Interviewer: The target is a copper chaperone from Jonquetella, possibly one domain of it: MGKRVYDVPDMHCEHCKKKIAAALKAAGAGFFGCKVSLEERTVTVSKDEIDVPKVLADTGYTATLRQA

The starting antibody Fv, numbered sequentially along each chain, is: VH: QVQLKQSGAELMKPGASVKISCKATGYTFTDYYIEWVKQRPGHGLEWIGEIYPGSGYINYNEKFKGKATLTADTSSNTAYMQLSSLTSEDSAVYYCAREGESDDDYYFSGGMRFWGQGTSVTVSS VL: DIQLTQSPASLSASVGETVTITCRASGNVNGWLAWYQQKQGKSPQLLVYNANNLADGVPSRFSGSGSGTQYSLKINSLQPEDFGNYYCQHYFSRPATFGGGTKLELK

Co-folded model of the target and the binder:
């Protein structure tokens, strides 16, 4: 149930951000604590059941859990 | 400007079903979740569930599974909530609301930013 | 489920006073918490989202703070239009529960 932060270095532009956001919303990330930051090149989610690496990989982006 | 317009008040008999509409204007309907909330007179607020019209993803508060059914029609930019098997405990004002976002970052969830005017449902005893 | 306990349930204050309403969560909500105002006969209105972000159009006399399980809404220099009901809501996990509310009345 913890907050997770993923680095997404391939998120270079607003189009990239929009595609990533849409994919995460479709996977259920919307209302429940989600942030897509182009400035930080990160995705933050509160929802443990969302497989962010898989959702982003299916969309053409690499996501790496920051907190190892 | 973002606007959510809900259908009018309903007076219903026990055991019936009612369908409340929430028509969205002023934004791209498929890009945002629509939240649904129940408020009984003199009571707090209860989150019923949400729908993402872009994919049809739906998430319910477990308390309302079997009571509420959420749908969305992207051709009319309208979200719906159907309440089934009505009892006096279903008498309430029901709201739809759209999630917000931050100006600086793309937050999916900036609370429930835009609210419909509410739909009063009264179930006769 | 994460429960939110608001304090106080009711508060009387005068125009010009500063008041603080608190919201305690039964589990860590990690700053995914909003505050709403609801005047009688009206829809709720978002005041603060993500614990400390002021929603567009909300006067700067409103502010939110807190982290973890403890959150507060502060209203500086109360105005006549600020009387009404206030609710907190978390959206960290399902269900997105609301606090029980705080009624702010003119003394």
């Amino acid at each position: 149930m913890g907050k997770r932060v993923y680095d997404v270095p391939d998120m270079h532009c607003e189009h990239c951000k929009k595609k990533i956001a849409a994919a995460l919303k479709a996977a259920g990330a919307g209302f429940f604590g989600c942030k897509v930051s182009l400035e930080e090149r990160t995705v933050t989610v509160s929802k443990d059941e969302i497989d962010v690496p898989k959702v982003l990989a299916d969309t053409g982006y690499t996501a790496t859990l920051r907190q190892a | 400007q973002v606007q959510l317009k809900q259908s009018g008040a309903e007076l219903m008999k026990p055991g019936a079903s009612v369908k409340i509409s929430c028509k969205a204007t002023g934004y791209t309907f498929t890009d945002y979740y629509i939240e649904w909330v129940k408020q009984r007179p003199g009571h707090g607020l209860e989150w019923i569930g949400e729908i993402y019209p872009g994919s049809g993803y739906i998430n319910y508060n477990e308390k309302f599974k079997g009571k509420a059914t959420l749908t969305a029609d992207t051709s009319s930019n309208t979200a719906y909530m159907q309440l089934s098997s009505l009892t006096s405990e279903d008498s309430a004002v029901y709201y739809c609301a759209r999630e917000g976002e931050s100006d600086d970052d793309y937050y999916f969830s900036g609370g429930m930013r835009f609210w419909g005017q509410g739909t009063s449902v009264t179930v006769s005893s | 489920d994460i429960q939110l306990t608001q304090s106080p349930a009711s508060l009387s204050a005068s125009v010009g006073e500063t008041v603080t309403i608190t919201c305690r969560a039964s589990g860590n909500v990690n700053g995914w918490l909003a505050w709403y105002q609801q005047k009688q006969g009206k829809s709720p209105q978002l005041l603060v989202y993500n614990a400390n972000n002021l929603a567009d159009g909300v006067p700067s006399r409103f502010s939110g703070s807190g982290s973890g399980t403890q959150y507060s809404l502060k209203i500086n220099s109360l105005q006549p239009e600020d009387f009404g009901n206030y609710y907190c809501q978390h959206y960290f996990s399902r269900p997105a529960t609301f606090g029980g509310g705080t009624k702010l009345e003119l003394k």

Where is the site?

Designer: It centres on the target loop carrying F31 and F32, between a helix bearing K25 and a strand running through C34 to V36, with K47 nearby. All structures and outcomes here are predictions, with no measurements behind them.

Interviewer: Does the antibody attach better after heavy-chain Y52N+Y106I + light-chain A96L?

Designer: No, it is predicted to attach far less well. In the parent, heavy-chain Y52 rests against target K25 and A26, heavy-chain Y106 against K17 and V36, and light-chain A96 against F32. No reliable pose emerges, and no single mutation can be blamed.

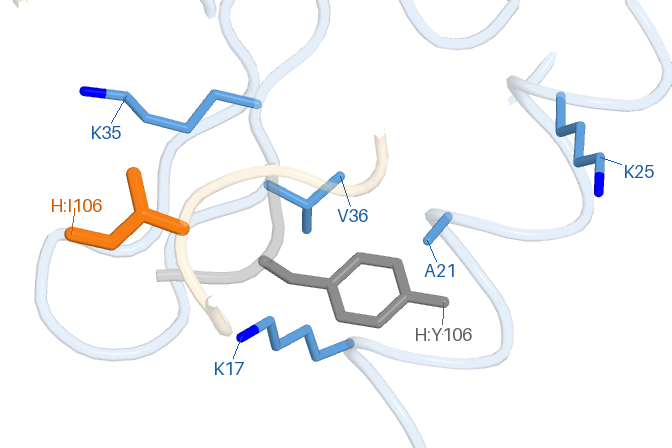
Heavy-chain Y106I, old side chain gray and new orange, with target K17 and V36 in blue. These views use one predicted model apiece and draw its polar contacts as dashes; some don't hold up in repeat predictions, and the text doesn't count them.

Interviewer: Would you keep or drop heavy-chain Y52S+Y107D + light-chain N30Y?

Designer: Drop it; predicted binding suffers. The heavy chain loses rings lying against the target's helix and K35, while light-chain position 30 grows near target K3. Lost packing may matter, but the new pose is uncertain.

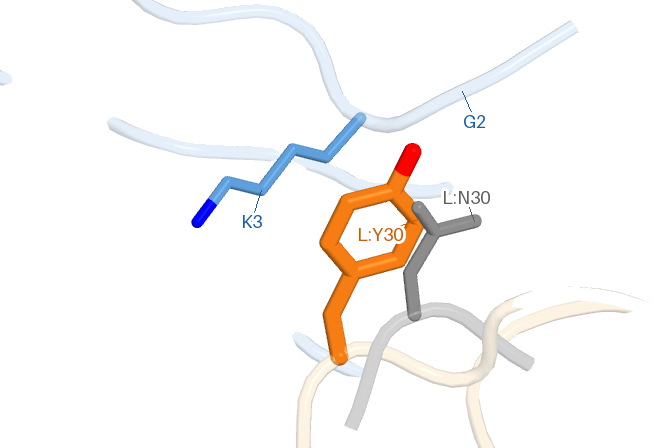
Light-chain N30Y with target G2 and K3.

Interviewer: Does heavy-chain Y33K+F108V + light-chain Q89Y weaken or strengthen binding?

Designer: It greatly weakens modelled binding. Heavy-chain Y33 originally hydrogen-bonds to target K25's backbone, heavy-chain F108 fits between helix and strand, and light-chain Q89 grazes target F31. Lysine beside K25 could be repelled, though there is no dependable structure to check.

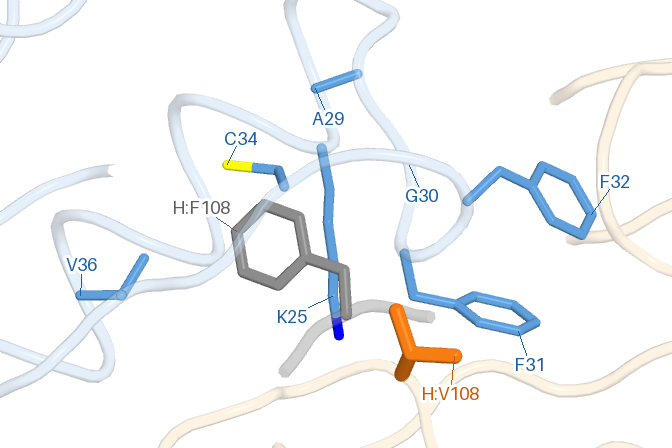
Heavy-chain F108V with target K25, C34 and V36.

Interviewer: Should I prioritize heavy-chain Y52A+F108N + light-chain A96V?

Designer: No, predicted binding falls steeply. Asparagine probably suits the greasy patch around target A21, L24 and V36 poorly. But alanine also removes a ring from the helix contact, valine adds bulk by target F32, and the pose is unresolved.

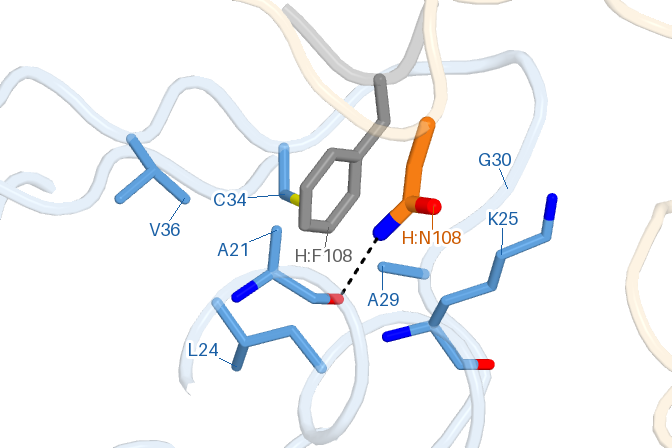
Heavy-chain F108N with target A21, L24 and V36.

Interviewer: Which direction does binding move with heavy-chain Y107I?

Designer: It stays about flat in the prediction, so the parent stands. This CDR-H3 residue trades target K35 for A21 and V36. Heavy-chain Y106 loses its backbone bond to V36, and neighbouring F108 leaves target L24 and K25, perhaps cancelling any gain.

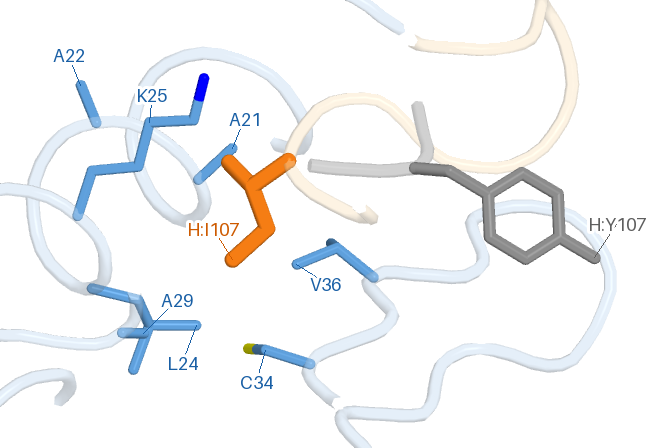
Heavy-chain Y107I with target A21 and V36, the old binder overlaid on the new pose.

Interviewer: Does it attach better after heavy-chain Y57F+Y106N+F108I?

Designer: Yes, it is predicted to attach better, and this becomes the parent. In the heavy chain, F57 adds target A27 to its G28 contact, N106 gives up V36 and only brushes K17, and I108 shifts to K35. Heavy-chain S109 gains hydrogen bonds to the backbone of target G30 and C34. CDR-H3 may be settling more favorably, but no mutation earns individual credit.

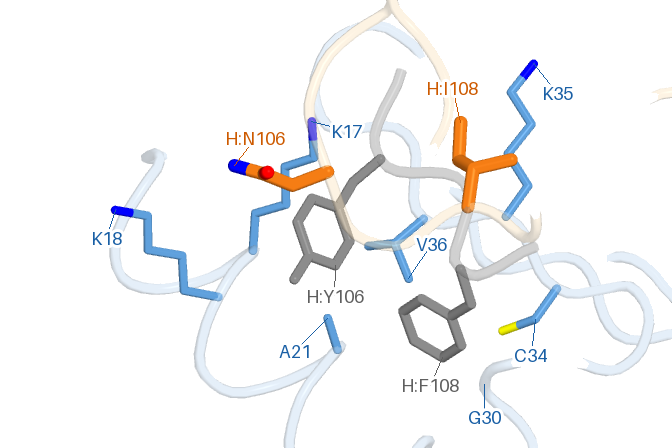
Heavy-chain Y106N+F108I with target K17, C34, K35 and V36.

Interviewer: Keep or drop heavy-chain S55I+S109A + light-chain F92L?

Designer: Drop it; computed binding suffers badly. Heavy-chain I55 still meets target A26, and light-chain L92 holds S46 but loses G2. Heavy-chain A109 touches F31 without serine's hydrogen bonds to the target backbone, a plausible contributor.

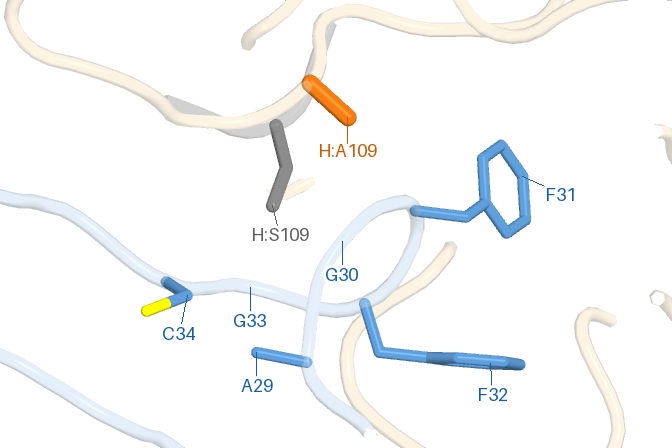
Heavy-chain S109A with target G30, F31, F32 and C34.

Interviewer: Does heavy-chain Y33R+Y52Q+Y107F weaken or strengthen binding?

Designer: It sharply weakens predicted binding. The arginine leaves target K25 and pairs with E49, the glutamine loses the helix, and the phenylalanine leans on K35. Heavy-chain E99 also loses its salt bridge to K25, suggesting a disrupted hold on the helix.

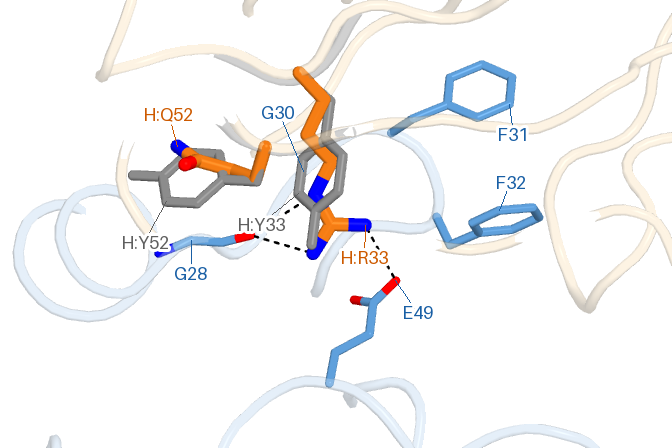
Heavy-chain Y33R+Y52Q with target G28, G30 and E49, the old binder overlaid on the new pose.

Interviewer: Should I prioritize heavy-chain Y33F + light-chain N30Y+Q89E?

Designer: No, expected binding falls. Heavy-chain F33 preserves the packing but lacks the hydroxyl that bonds to target K25's backbone. Light-chain Y30 settles against target K3, while light-chain E89 puts charge near hydrophobic F31. Either the missing hydroxyl or that charge could be costly.

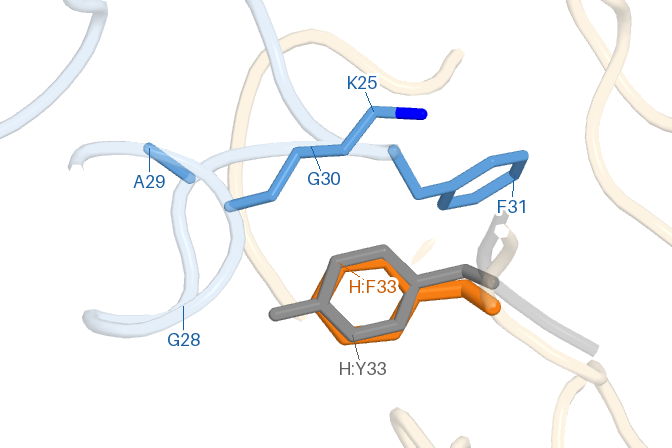
Heavy-chain Y33F with target K25, G28 and G30.

Interviewer: Which way does binding move with heavy-chain N59F + light-chain Y91I+R94H?

Designer: Downward, as modelled. Heavy-chain F59 loses asparagine's glancing contacts, and light-chain H94 stays on target F32. Light-chain I91 retains target F31 and the backbone bond to G33 but loses F32, possibly leaving that ring less enclosed.

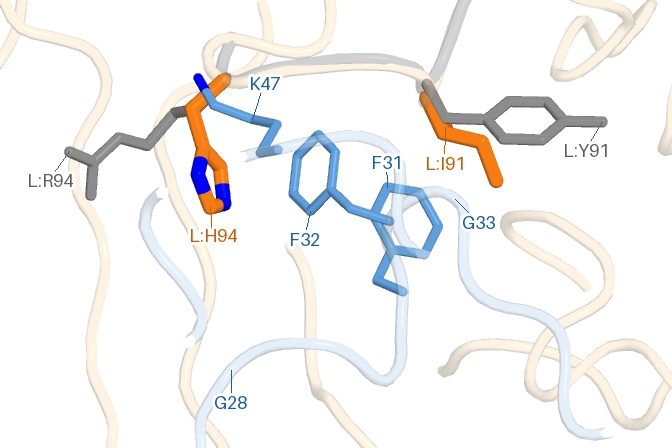
Light-chain Y91I+R94H with target F31, F32 and G33.

Interviewer: Does it attach better with heavy-chain S109M alone?

Designer: No, it is predicted to attach less well. Methionine lies against target F31, replacing serine's hydrogen bonds to the backbone of G30, F31, F32 and C34. A small polar residue seems better suited to this exposed backbone, consistent with the alanine round.

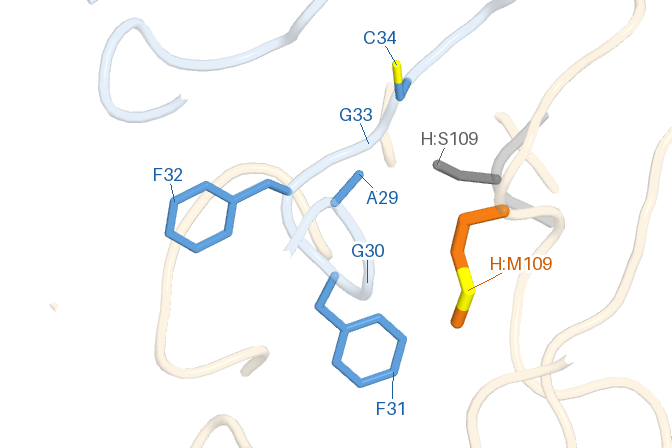
Heavy-chain S109M with target G30, F31 and C34.

Interviewer: Would you keep heavy-chain Y107F on its own?

Designer: Drop it; predicted binding suffers. Tyrosine only skims the target, whereas phenylalanine rests on K35. Meanwhile, heavy-chain S109 loses bonds to target G30 and F31, and heavy-chain D31 loses its bond to K25. Removing the hydroxyl may reposition CDR-H3.

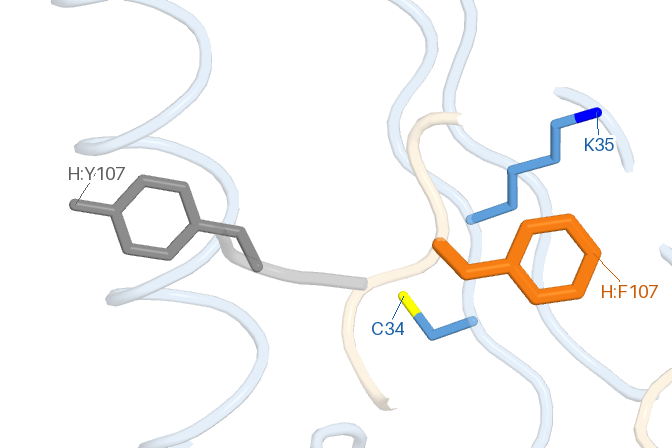
Heavy-chain Y107F with target C34 and K35, the old binder overlaid on the new pose.

Interviewer: Does heavy-chain E101D+D104S+Y107R weaken or strengthen binding?

Designer: It strengthens computed binding, and all three enter the parent. Neither heavy-chain D101 nor S104 touches the target steadily, and the arginine lies against target K35 despite their like charges. Heavy-chain Y33 and E50 gain bonds to the backbone of target G30 and F31, while heavy-chain D31 and S109 lose bonds. The contacts don't clearly explain the gain.

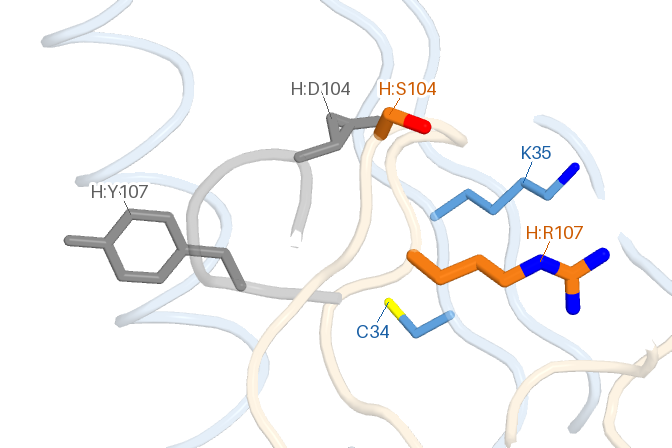
Heavy-chain D104S+Y107R with target C34 and K35, the old binder overlaid on the new pose.

Interviewer: Should I prioritize heavy-chain I108Y+S109L + light-chain S93H?

Designer: No, predicted binding plunges. In the parent, heavy-chain I108 nestles against target K25, C34 and V36, heavy-chain S109 bonds to F31's backbone, and light-chain S93 grazes F32 and S46. Larger residues may crowd the site, but no trustworthy pose shows this.

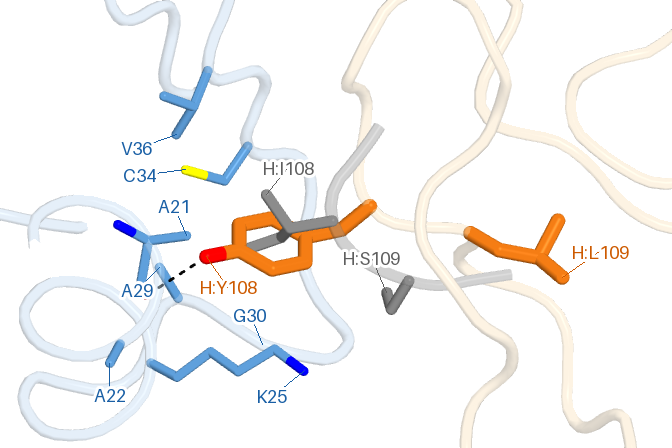
Heavy-chain I108Y+S109L with target K25, G30, C34 and V36.

Interviewer: Which direction does binding move with light-chain R94E?

Designer: Upward in the prediction, so it carries forward. This CDR-L3 arginine bonds to the backbone of target G28 and A29 and pairs with E49, but sits beside positive K47. Glutamate gives up those bonds, keeps the packing against F32 and K47, and forms a salt bridge with K47. Turning repulsion into attraction probably outweighs the losses.

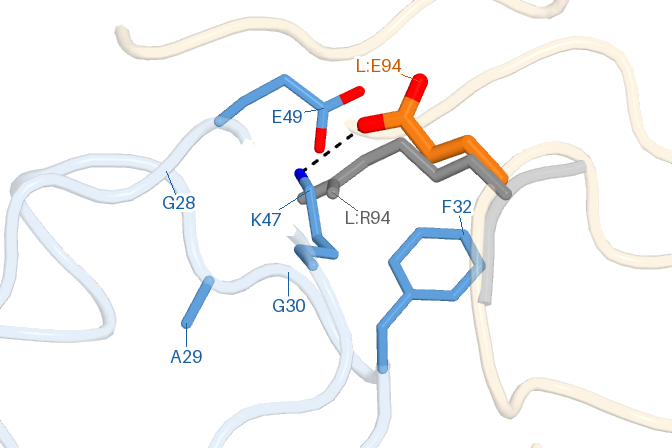
Light-chain R94E with target F32, K47 and E49.

Interviewer: Which design is best overall?

Designer: The one carrying heavy-chain Y57F+E101D+D104S+Y106N+Y107R+F108I + light-chain R94E, predicted to bind far better than the start: VH: QVQLKQSGAELMKPGASVKISCKATGYTFTDYYIEWVKQRPGHGLEWIGEIYPGSGFINYNEKFKGKATLTADTSSNTAYMQLSSLTSEDSAVYYCAREGDSDSDNRISGGMRFWGQGTSVTVSS VL: DIQLTQSPASLSASVGETVTITCRASGNVNGWLAWYQQKQGKSPQLLVYNANNLADGVPSRFSGSGSGTQYSLKINSLQPEDFGNYYCQHYFSEPATFGGGTKLELK

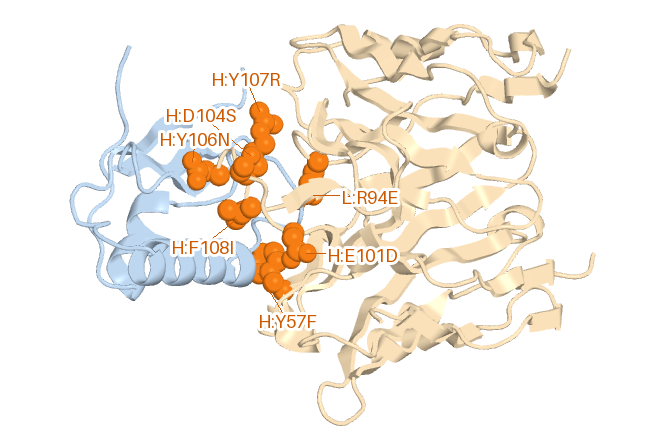
The final complex, target pale blue and binder pale orange, with side chains that differ from the start as orange spheres.

Interviewer: What does this target want from a binder?

Designer: The predictions favor enclosing target F31 and F32 with aromatic and nonpolar residues, including heavy-chain W47 and M112 and light-chain Y91 and A96. Heavy-chain tyrosines 33 and 52 cover the helix around K25. Acids meet the target's lysines: heavy-chain E99 at K25, heavy-chain D105 at K35, and light-chain E94 at K47, the only gain traced to one mutation.

In the heavy chain's CDR-H3, the favored design pairs the backbones of N106 and hydrophobic I108 with the target strand, and keeps small, polar serine at 109. The predictions argue against methionine at 109 and phenylalanine at 107. More tentatively, since those mutations come in groups, they discourage replacing heavy-chain Y33 or Y52, or enlarging heavy-chain 108 and 109 together.